How does a small protein grip a surface where greasy side chains sit right beside charged ones? That is the challenge at this site on the mannose-specific IIB component of the PTS system from Bacilli. A helix and a neighbouring strand mix isoleucine and methionine with lysine and arginine, and any polar group stripped of water needs a new partner.

The target sequence: MIKLFRVDHRLLHGQVAVSWYGAVGADCILIANDDVPKDPIRKASIKMAKPSGSKLVMQSIDRSIESLNSGITDKYHLMIIVESINDAYRIISKMNNKPKVLNLGGTKETSETKILAPSVNTSSKDEKQLKELIEQGVKVEVQQVSTSSIKVVKETDLSAE

The starting binder, 63 residues long: DEVVIVHGETDKQLIDELARILKGDKDPKAVRLYRFVKETPGLSPAAQRRAIVKKLYRIYFGQ

Predicted structure:
């Protein structure tokens, strides 16, 4: 069962990720990312940051789609973390059973982004992808930490064409 | 295609794995982190892990 599907450009970091793990009652963390499995430093850093006693799985986006659709992950109380809105879109668009909620925790600011909410920066591409997910029945919520208030993102909050 | 599964490792095992990966890496950030890992004596493995995580994020993410 998916307990959290979160976008965080820092992936699994600090006490923010640890607090979410406990708050949602997770027992397994999936880091879905095309680069992390190939990068010894990033792998080691994420391993160091994982909650004590947790199970951590790091694998590619495509492998994650396969695992989620196969049902092999159904036995876990699963916390899924991706680096970007694009990676969330890639997974959710191909899932047989889409998550009810996508959590936006933090995205990177660039010259092409605007501020959707505190710590959440979006490009035009990001906003188009979020609109498509909302149209598919996925609720998009901004919540940086598990104790903060929730902002529900509506299509009218997204200006991309 | 690589699947990495991490479960049941001790704090010491994770620290030792990080040290092995950093050893001999010529990148200035990796050299700096490796030096910190080798220079944190007298701490419990749990305390050392926490200190290393903080240093790692400061070096690589500017925190």
């Amino acid at each position: 069962m998916i307990k959290l599907f979160r976008v965080d450009h820092r992936l699994l970091h600090g006490q923010v990720a640890v607090s979410w793990y406990g708050a949602v009652g997770a027992d397994c963390i999936l880091i879905a990312n095309d680069d992390v499995p190939k990068d010894p430093i990033r792998k080691a850093s994420i391993k160091m940051a994982k909650p004590s006693g947790s199970k951590l799985v790091m694998q590619s986006i495509d492998r994650s789609i396969e695992s989620l659709n196969s049902g092999i992950t159904d036995k876990y109380h699963l916390m899924i973390i991706v680096e970007s809105i694009n990676d969330a879109y890639r997974i959710i668009s191909k899932m047989n059973n889409k998550p009810k909620v996508l959590n936006l925790g933090g995205t990177k600011e660039t010259s092409e982004t605007k501020i959707l909410a505190p710590s959440v920066n979006t490009s035009s591409k990001d906003e188009k992808q979020l609109k498509e997910l909302i149209e598919q029945g996925v609720k998009v919520e901004v919540q940086q930490v598990s104790t903060s208030s929730i902002k529900v993102v509506k299509e009218t909050d997204l200006s991309a064409e | 295609d690589e699947v990495v599964i991490v479960h049941g490792e001790t704090d010491k095992q994770l620290i030792d794995e990080l040290a092995r990966i950093l050893k001999g890496d010529k990148d200035p950030k990796a050299v700096r982190l490796y030096r910190f890992v080798k220079e944190t004596p007298g701490l419990s493995p749990a305390a050392q892990r926490r200190a290393i995580v903080k240093k790692l994020y400061r070096i690589y993410f500017g925190q």

All structures and binding effects here are computed predictions, not measurements. Each candidate changes the binder and is compared with the baseline, the best design so far.

Problem: Binder L18 rests on target A44 and M48, its helix neighbour L22 meets target I41, and its terminal Q63 grazes target R10. How would you characterise the impact of L18Y, L22P and Q63V on the bound state?

Solution: It is predicted to be greatly destabilised, so the baseline stays. No reliable pose emerges. Proline may disrupt the first helix and tyrosine may crowd the interface, but neither is tested alone.

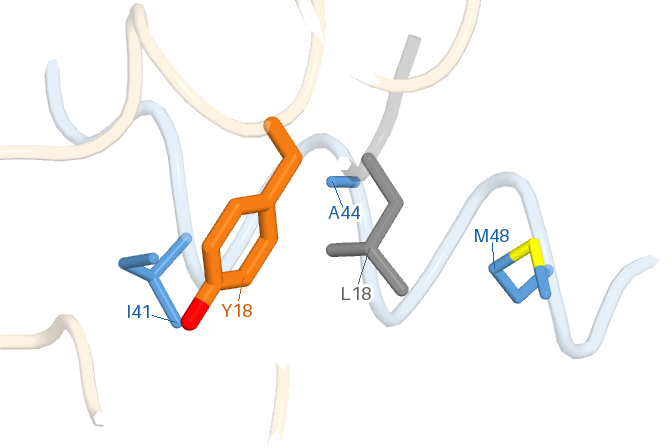
L18Y, laid onto the earlier design's pose, near target I41, A44 and M48, with the old side chain gray, the new one orange and target residues blue. Throughout, dashed lines are the polar contacts of just the one model drawn; the text counts only contacts that most of the models share.

Problem: I21, in the binder's first helix, touches target P40. In what direction, if any, would I21A move binding?

Solution: Upward, by prediction, and this becomes the baseline. Alanine touches both P40 and I41 of the target, while binder V4, E17 and D25 gain contacts with target K43, A44 and I41, respectively. The smaller side chain probably lets the surfaces settle closer.

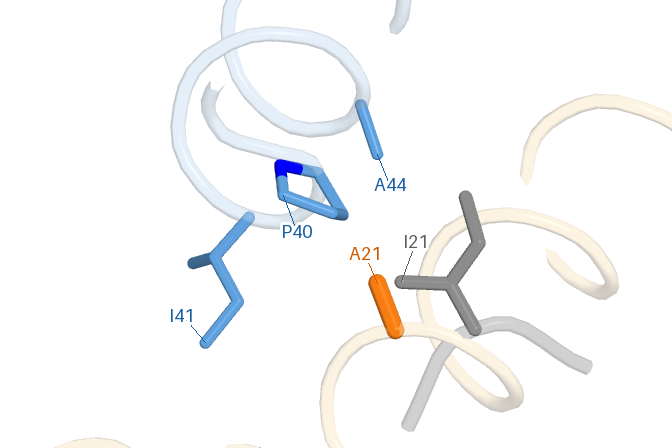
I21A with target P40, I41 and A44.

Problem: Binder V3, in the opening loop, lies against target R63. Would V3Q strengthen the grip?

Solution: No, predicted binding stays roughly where it was, and valine remains. Glutamine keeps that contact, reaches target V57 and hydrogen-bonds to target Q59. The new bond may merely replace one with water.

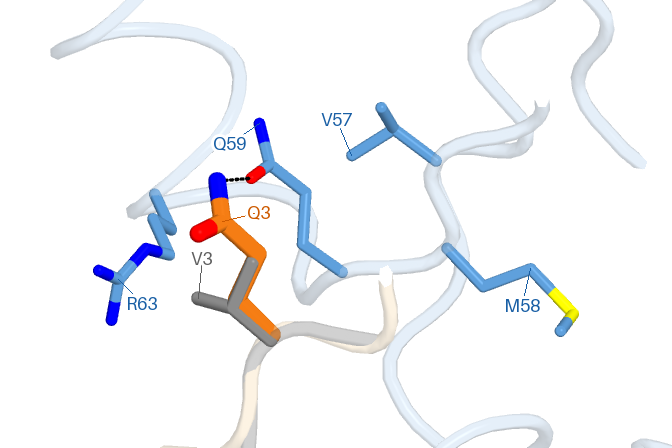
V3Q with target V57, M58, Q59 and R63.

Problem: The binder's loop residue D25 touches target I41. Is it fair to say that D25L outperforms the baseline?

Solution: No, it is predicted to underperform and is dropped. Leucine still meets I41, but binder Y57 loses its packing and hydrogen bond with target G14. Aspartate may better suit a partly exposed loop, though the local contact doesn't explain the decline.

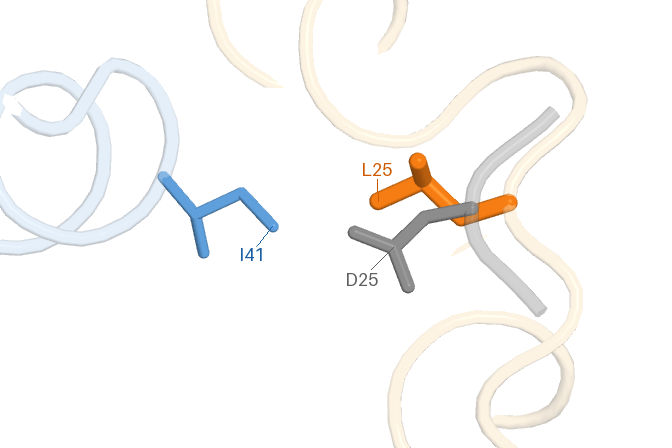
D25L with target I41.

Problem: R49, in the binder's third helix, lies against target M48 and hydrogen-bonds to the target backbone at K47, M48 and K50. What's the verdict on R49W?

Solution: Unfavourable, with much weaker predicted binding, so arginine stays. The candidate has no dependable pose. Arginine probably caps the free carbonyls at the end of the target helix, a job that bulky tryptophan, with its lone side-chain donor, cannot match.

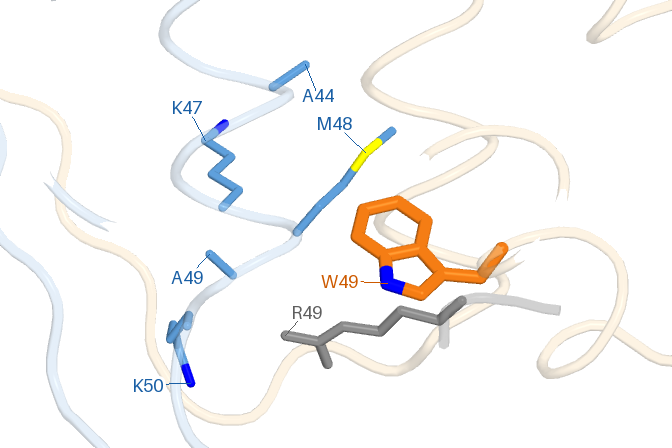
R49W with target A44, K47, M48, A49 and K50.

Problem: A30, in the binder's second helix, only brushes target I41. What impact does A30N have on the bound state?

Solution: The modelled complex is stabilised, and A30N joins the baseline. Asparagine also makes only marginal contact with I41, and binder Y57 slips off target G14. These contacts don't account for the gain.

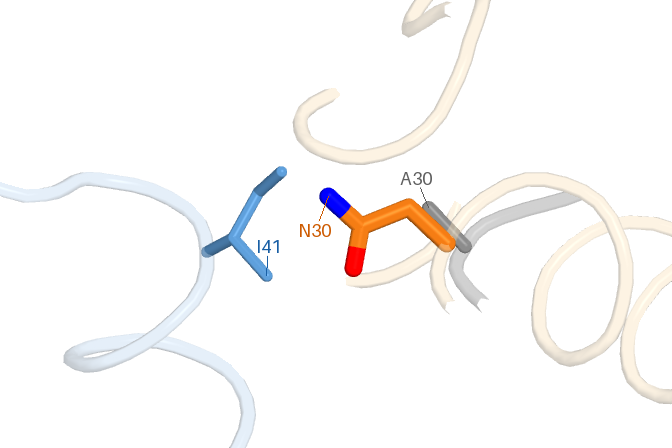
A30N with target I41.

Problem: Along the binder's third helix, L56, Y57 and F61 touch target S45, H13 and R10, respectively. Which way, if any, would L56I, Y57A and F61Y move binding?

Solution: Predicted binding rises, and all three are carried forward. Isoleucine keeps target S45 and adds M48, although binder I15 loses its own contact with that methionine. Alanine just skims target R10, and the new tyrosine rests against it. A better fit around M48 is plausible, but no single change can take the credit.

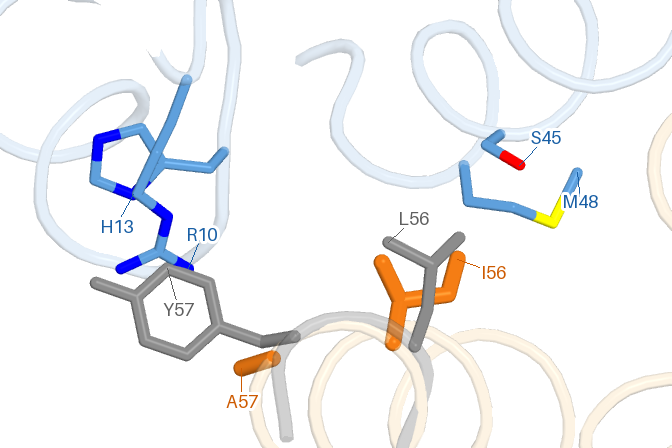
Y57A and L56I with target R10, H13, S45 and M48.

Problem: L33, in the binder's second helix, hardly reaches target S45. Would L33N tighten the binder's hold?

Solution: No, the predicted grip is far weaker, and leucine is kept. No convincing pose is found. With so little target contact to lose, the likely explanation is that leucine supports the binder's core, where a polar amide would fit poorly.

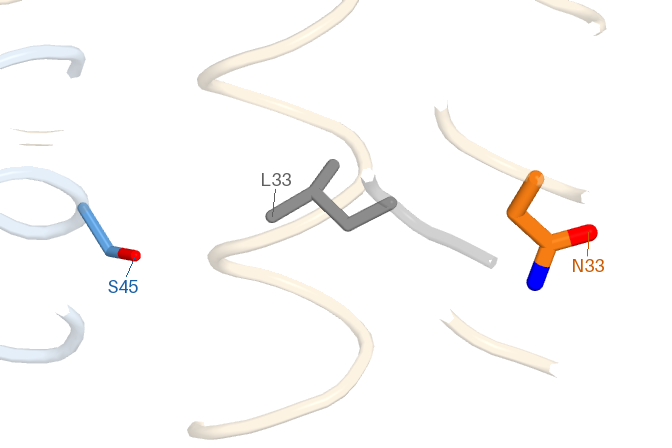
L33N, laid onto the earlier design's pose, with target S45.

Problem: Binder V3 touches target Q59 and R63. Binder E17 lies against target A44 and K47, forming a salt bridge with the lysine, and binder I56 meets target S45 and M48. Does a candidate with V3E, E17D and I56Q outperform the baseline?

Solution: No, it is predicted to fall far short and is set aside. E3 pairs with target R63, and D17 keeps the salt bridge but loses its packing. Q56 hydrogen-bonds to target S45 but leaves M48. Lost packing along the target helix probably outweighs the polar gains, though the changes can't be separated.

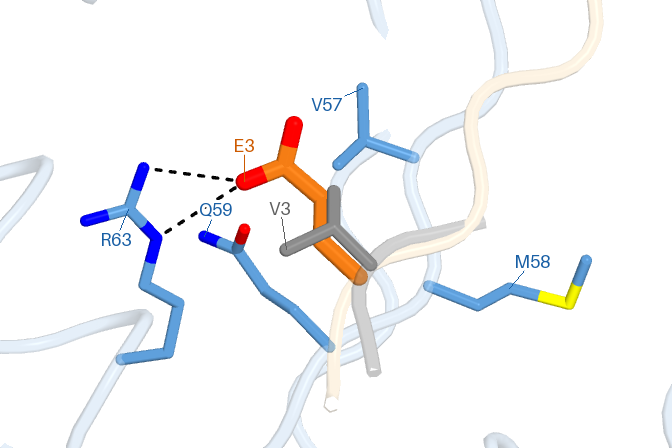
V3E with target V57, M58, Q59 and R63.

Problem: The baseline still has E17 in its first helix, touching target A44 and pairing with target K47. What's the verdict on E17Y?

Solution: Unfavourable: computed binding weakens, so glutamate stays. Tyrosine touches both residues but cannot form the salt bridge. Taken with the aspartate candidate, this suggests that the position benefits from both charge and reach.

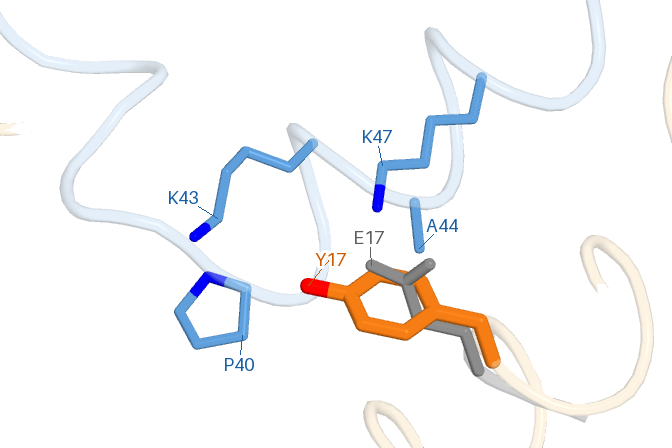
E17Y with target P40, K43, A44 and K47.

Problem: Binder H7, in a loop, leans on target K55. How would you describe the effect of H7E on the bound state?

Solution: It is essentially unaltered in the prediction, and histidine remains. Glutamate touches the same lysine without forming a salt bridge, perhaps because both charges are well served by water.

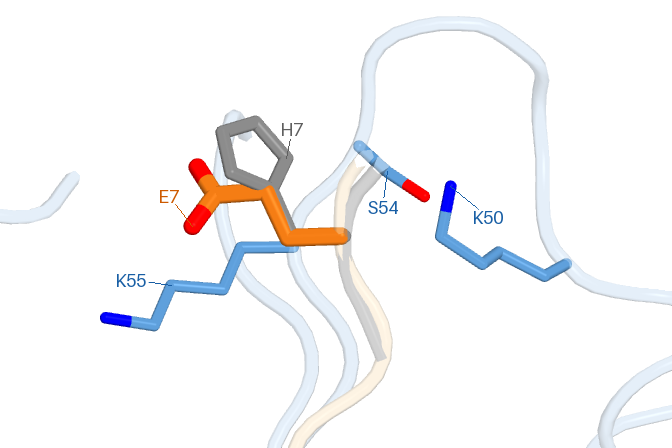
H7E with target K50, S54 and K55.

Problem: I5, on the binder's strand, makes glancing contact with target K55, L56 and V57. In what direction, if any, would I5T shift binding?

Solution: Predicted binding stays about level, and the baseline holds. Threonine makes the same faint contacts, while binder Q63 settles against target R10. Threonine's branched shape suits strands, as isoleucine's does, which may be enough here.

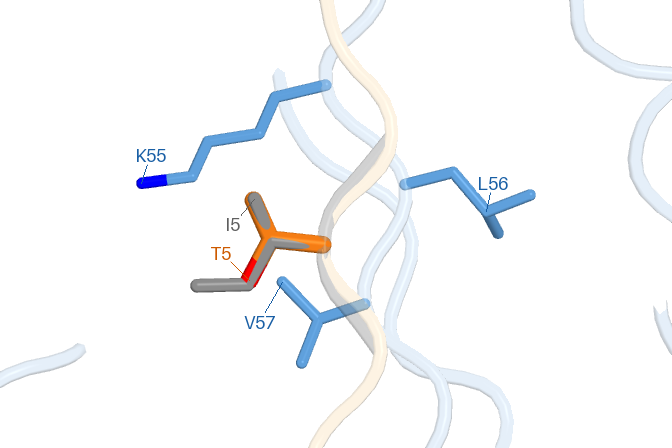
I5T with target K55, L56 and V57.

Problem: Beside the lightly engaged I5, binder V6 touches target K47, K50 and L56 and pairs backbones with that leucine. Binder I56 meets target S45 and M48. Would I5V, V6D and I56K strengthen the grip?

Solution: No, the modelled grip weakens, and none is kept. V5 remains peripheral, D6 has no lasting target contact, and K56 loses target M48. Binder E9 gains a salt bridge to target K47, and binder I15 returns to target M48. These apparently fail to repay the lost strand pairing and packing, though the blame can't be assigned to one change.

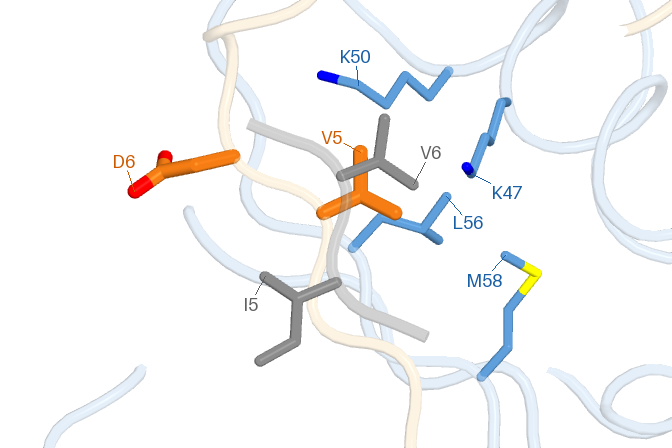
V6D and I5V, with the old binder laid onto the new pose, near target K47, K50, L56 and M58.

Problem: Binder E2 touches target P37 and pairs with target K43, while binder V3 meets target Q59 and R63. Binder V4 contacts target P37, K43 and M58, sharing a backbone hydrogen bond with the methionine. Is it true that E2D, V3E and V4E together beat the baseline?

Solution: No, predicted performance is on par, so the baseline stands. D2 hydrogen-bonds to target S60, and both D2 and E3 pair with target R63. E4 bridges to target K43 and K47 and keeps the backbone bond. That preserved strand pairing may explain why so much added charge is tolerated.

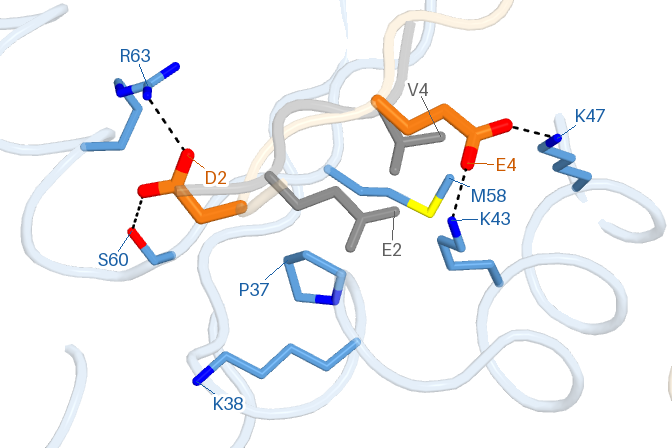
V4E and E2D with target P37, K38, K43, K47, M58, S60 and R63.

Problem: Q63, at the binder's tail, scarcely meets target R10. What's the verdict on Q63E?

Solution: Neutral. Expected binding is about the same, and glutamine stays. Glutamate does form a salt bridge with R10, but at a chain end, mobility and competing water probably leave little net benefit.

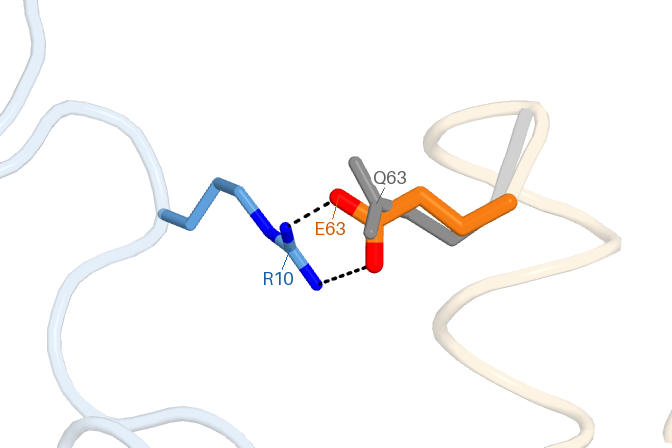
Q63E with target R10.

Problem: Binder V3 still rests on target Q59 and R63. How would V3D affect the bound state?

Solution: Its predicted stability is little altered, and the change isn't adopted. Aspartate hydrogen-bonds to Q59 and pairs with R63, but binder D1 and E2 lose their salt bridges to target R63 and K43. The loop seems to trade one set of interactions for another.

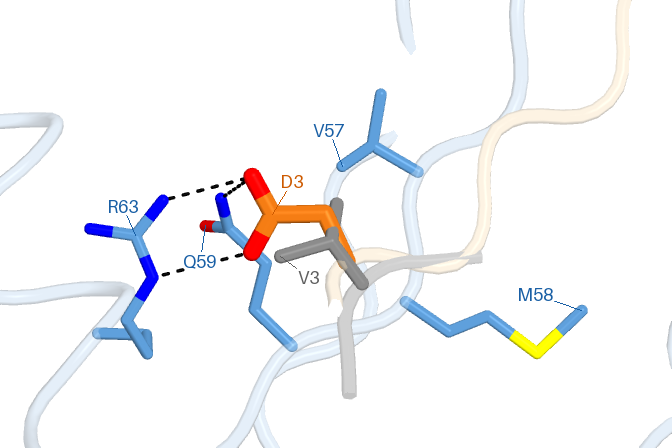
V3D with target V57, M58, Q59 and R63.

The best design overall carries I21A, A30N, L56I, Y57A and F61Y. It is predicted to bind far better than the start, with a confidently modelled interface.

Its sequence: DEVVIVHGETDKQLIDELARALKGDKDPKNVRLYRFVKETPGLSPAAQRRAIVKKIARIYYGQ

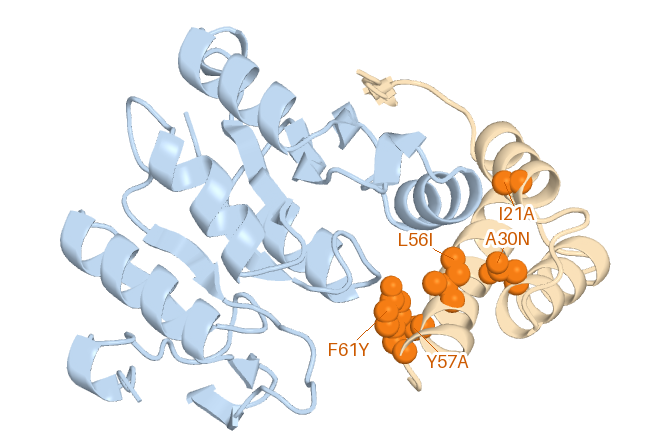
The whole final complex, with the target pale blue, the binder pale orange and side chains that differ from the start as orange spheres.

So what does this target want? The predictions favour a close, largely nonpolar fit along its helix from P40 to M48, supplied by binder L18, L22, I52, V53 and I56, with a small residue at 21. They favour arginine at binder position 49 to meet the backbone at that helix's end, and glutamate at 17 to pair with target K47. Binder V4 and V6 bond to the backbone of the target strand, with position 4 appearing more tolerant of charge. Near target I41, binder N30 and D25 are preferred for less clear reasons, while I56, A57 and Y61 are supported as a set.

The predictions discourage replacing binder R49, removing the charge at 17, putting leucine at 25 or making L33 polar. Combined changes also warn against bulk at 18, proline at 22, charge at 6 and polar side chains at 56. Extra salt bridges at the binder's ends bring little predicted gain, so the priority is to preserve the central packing, the backbone hydrogen bonds and the fold that holds them in place.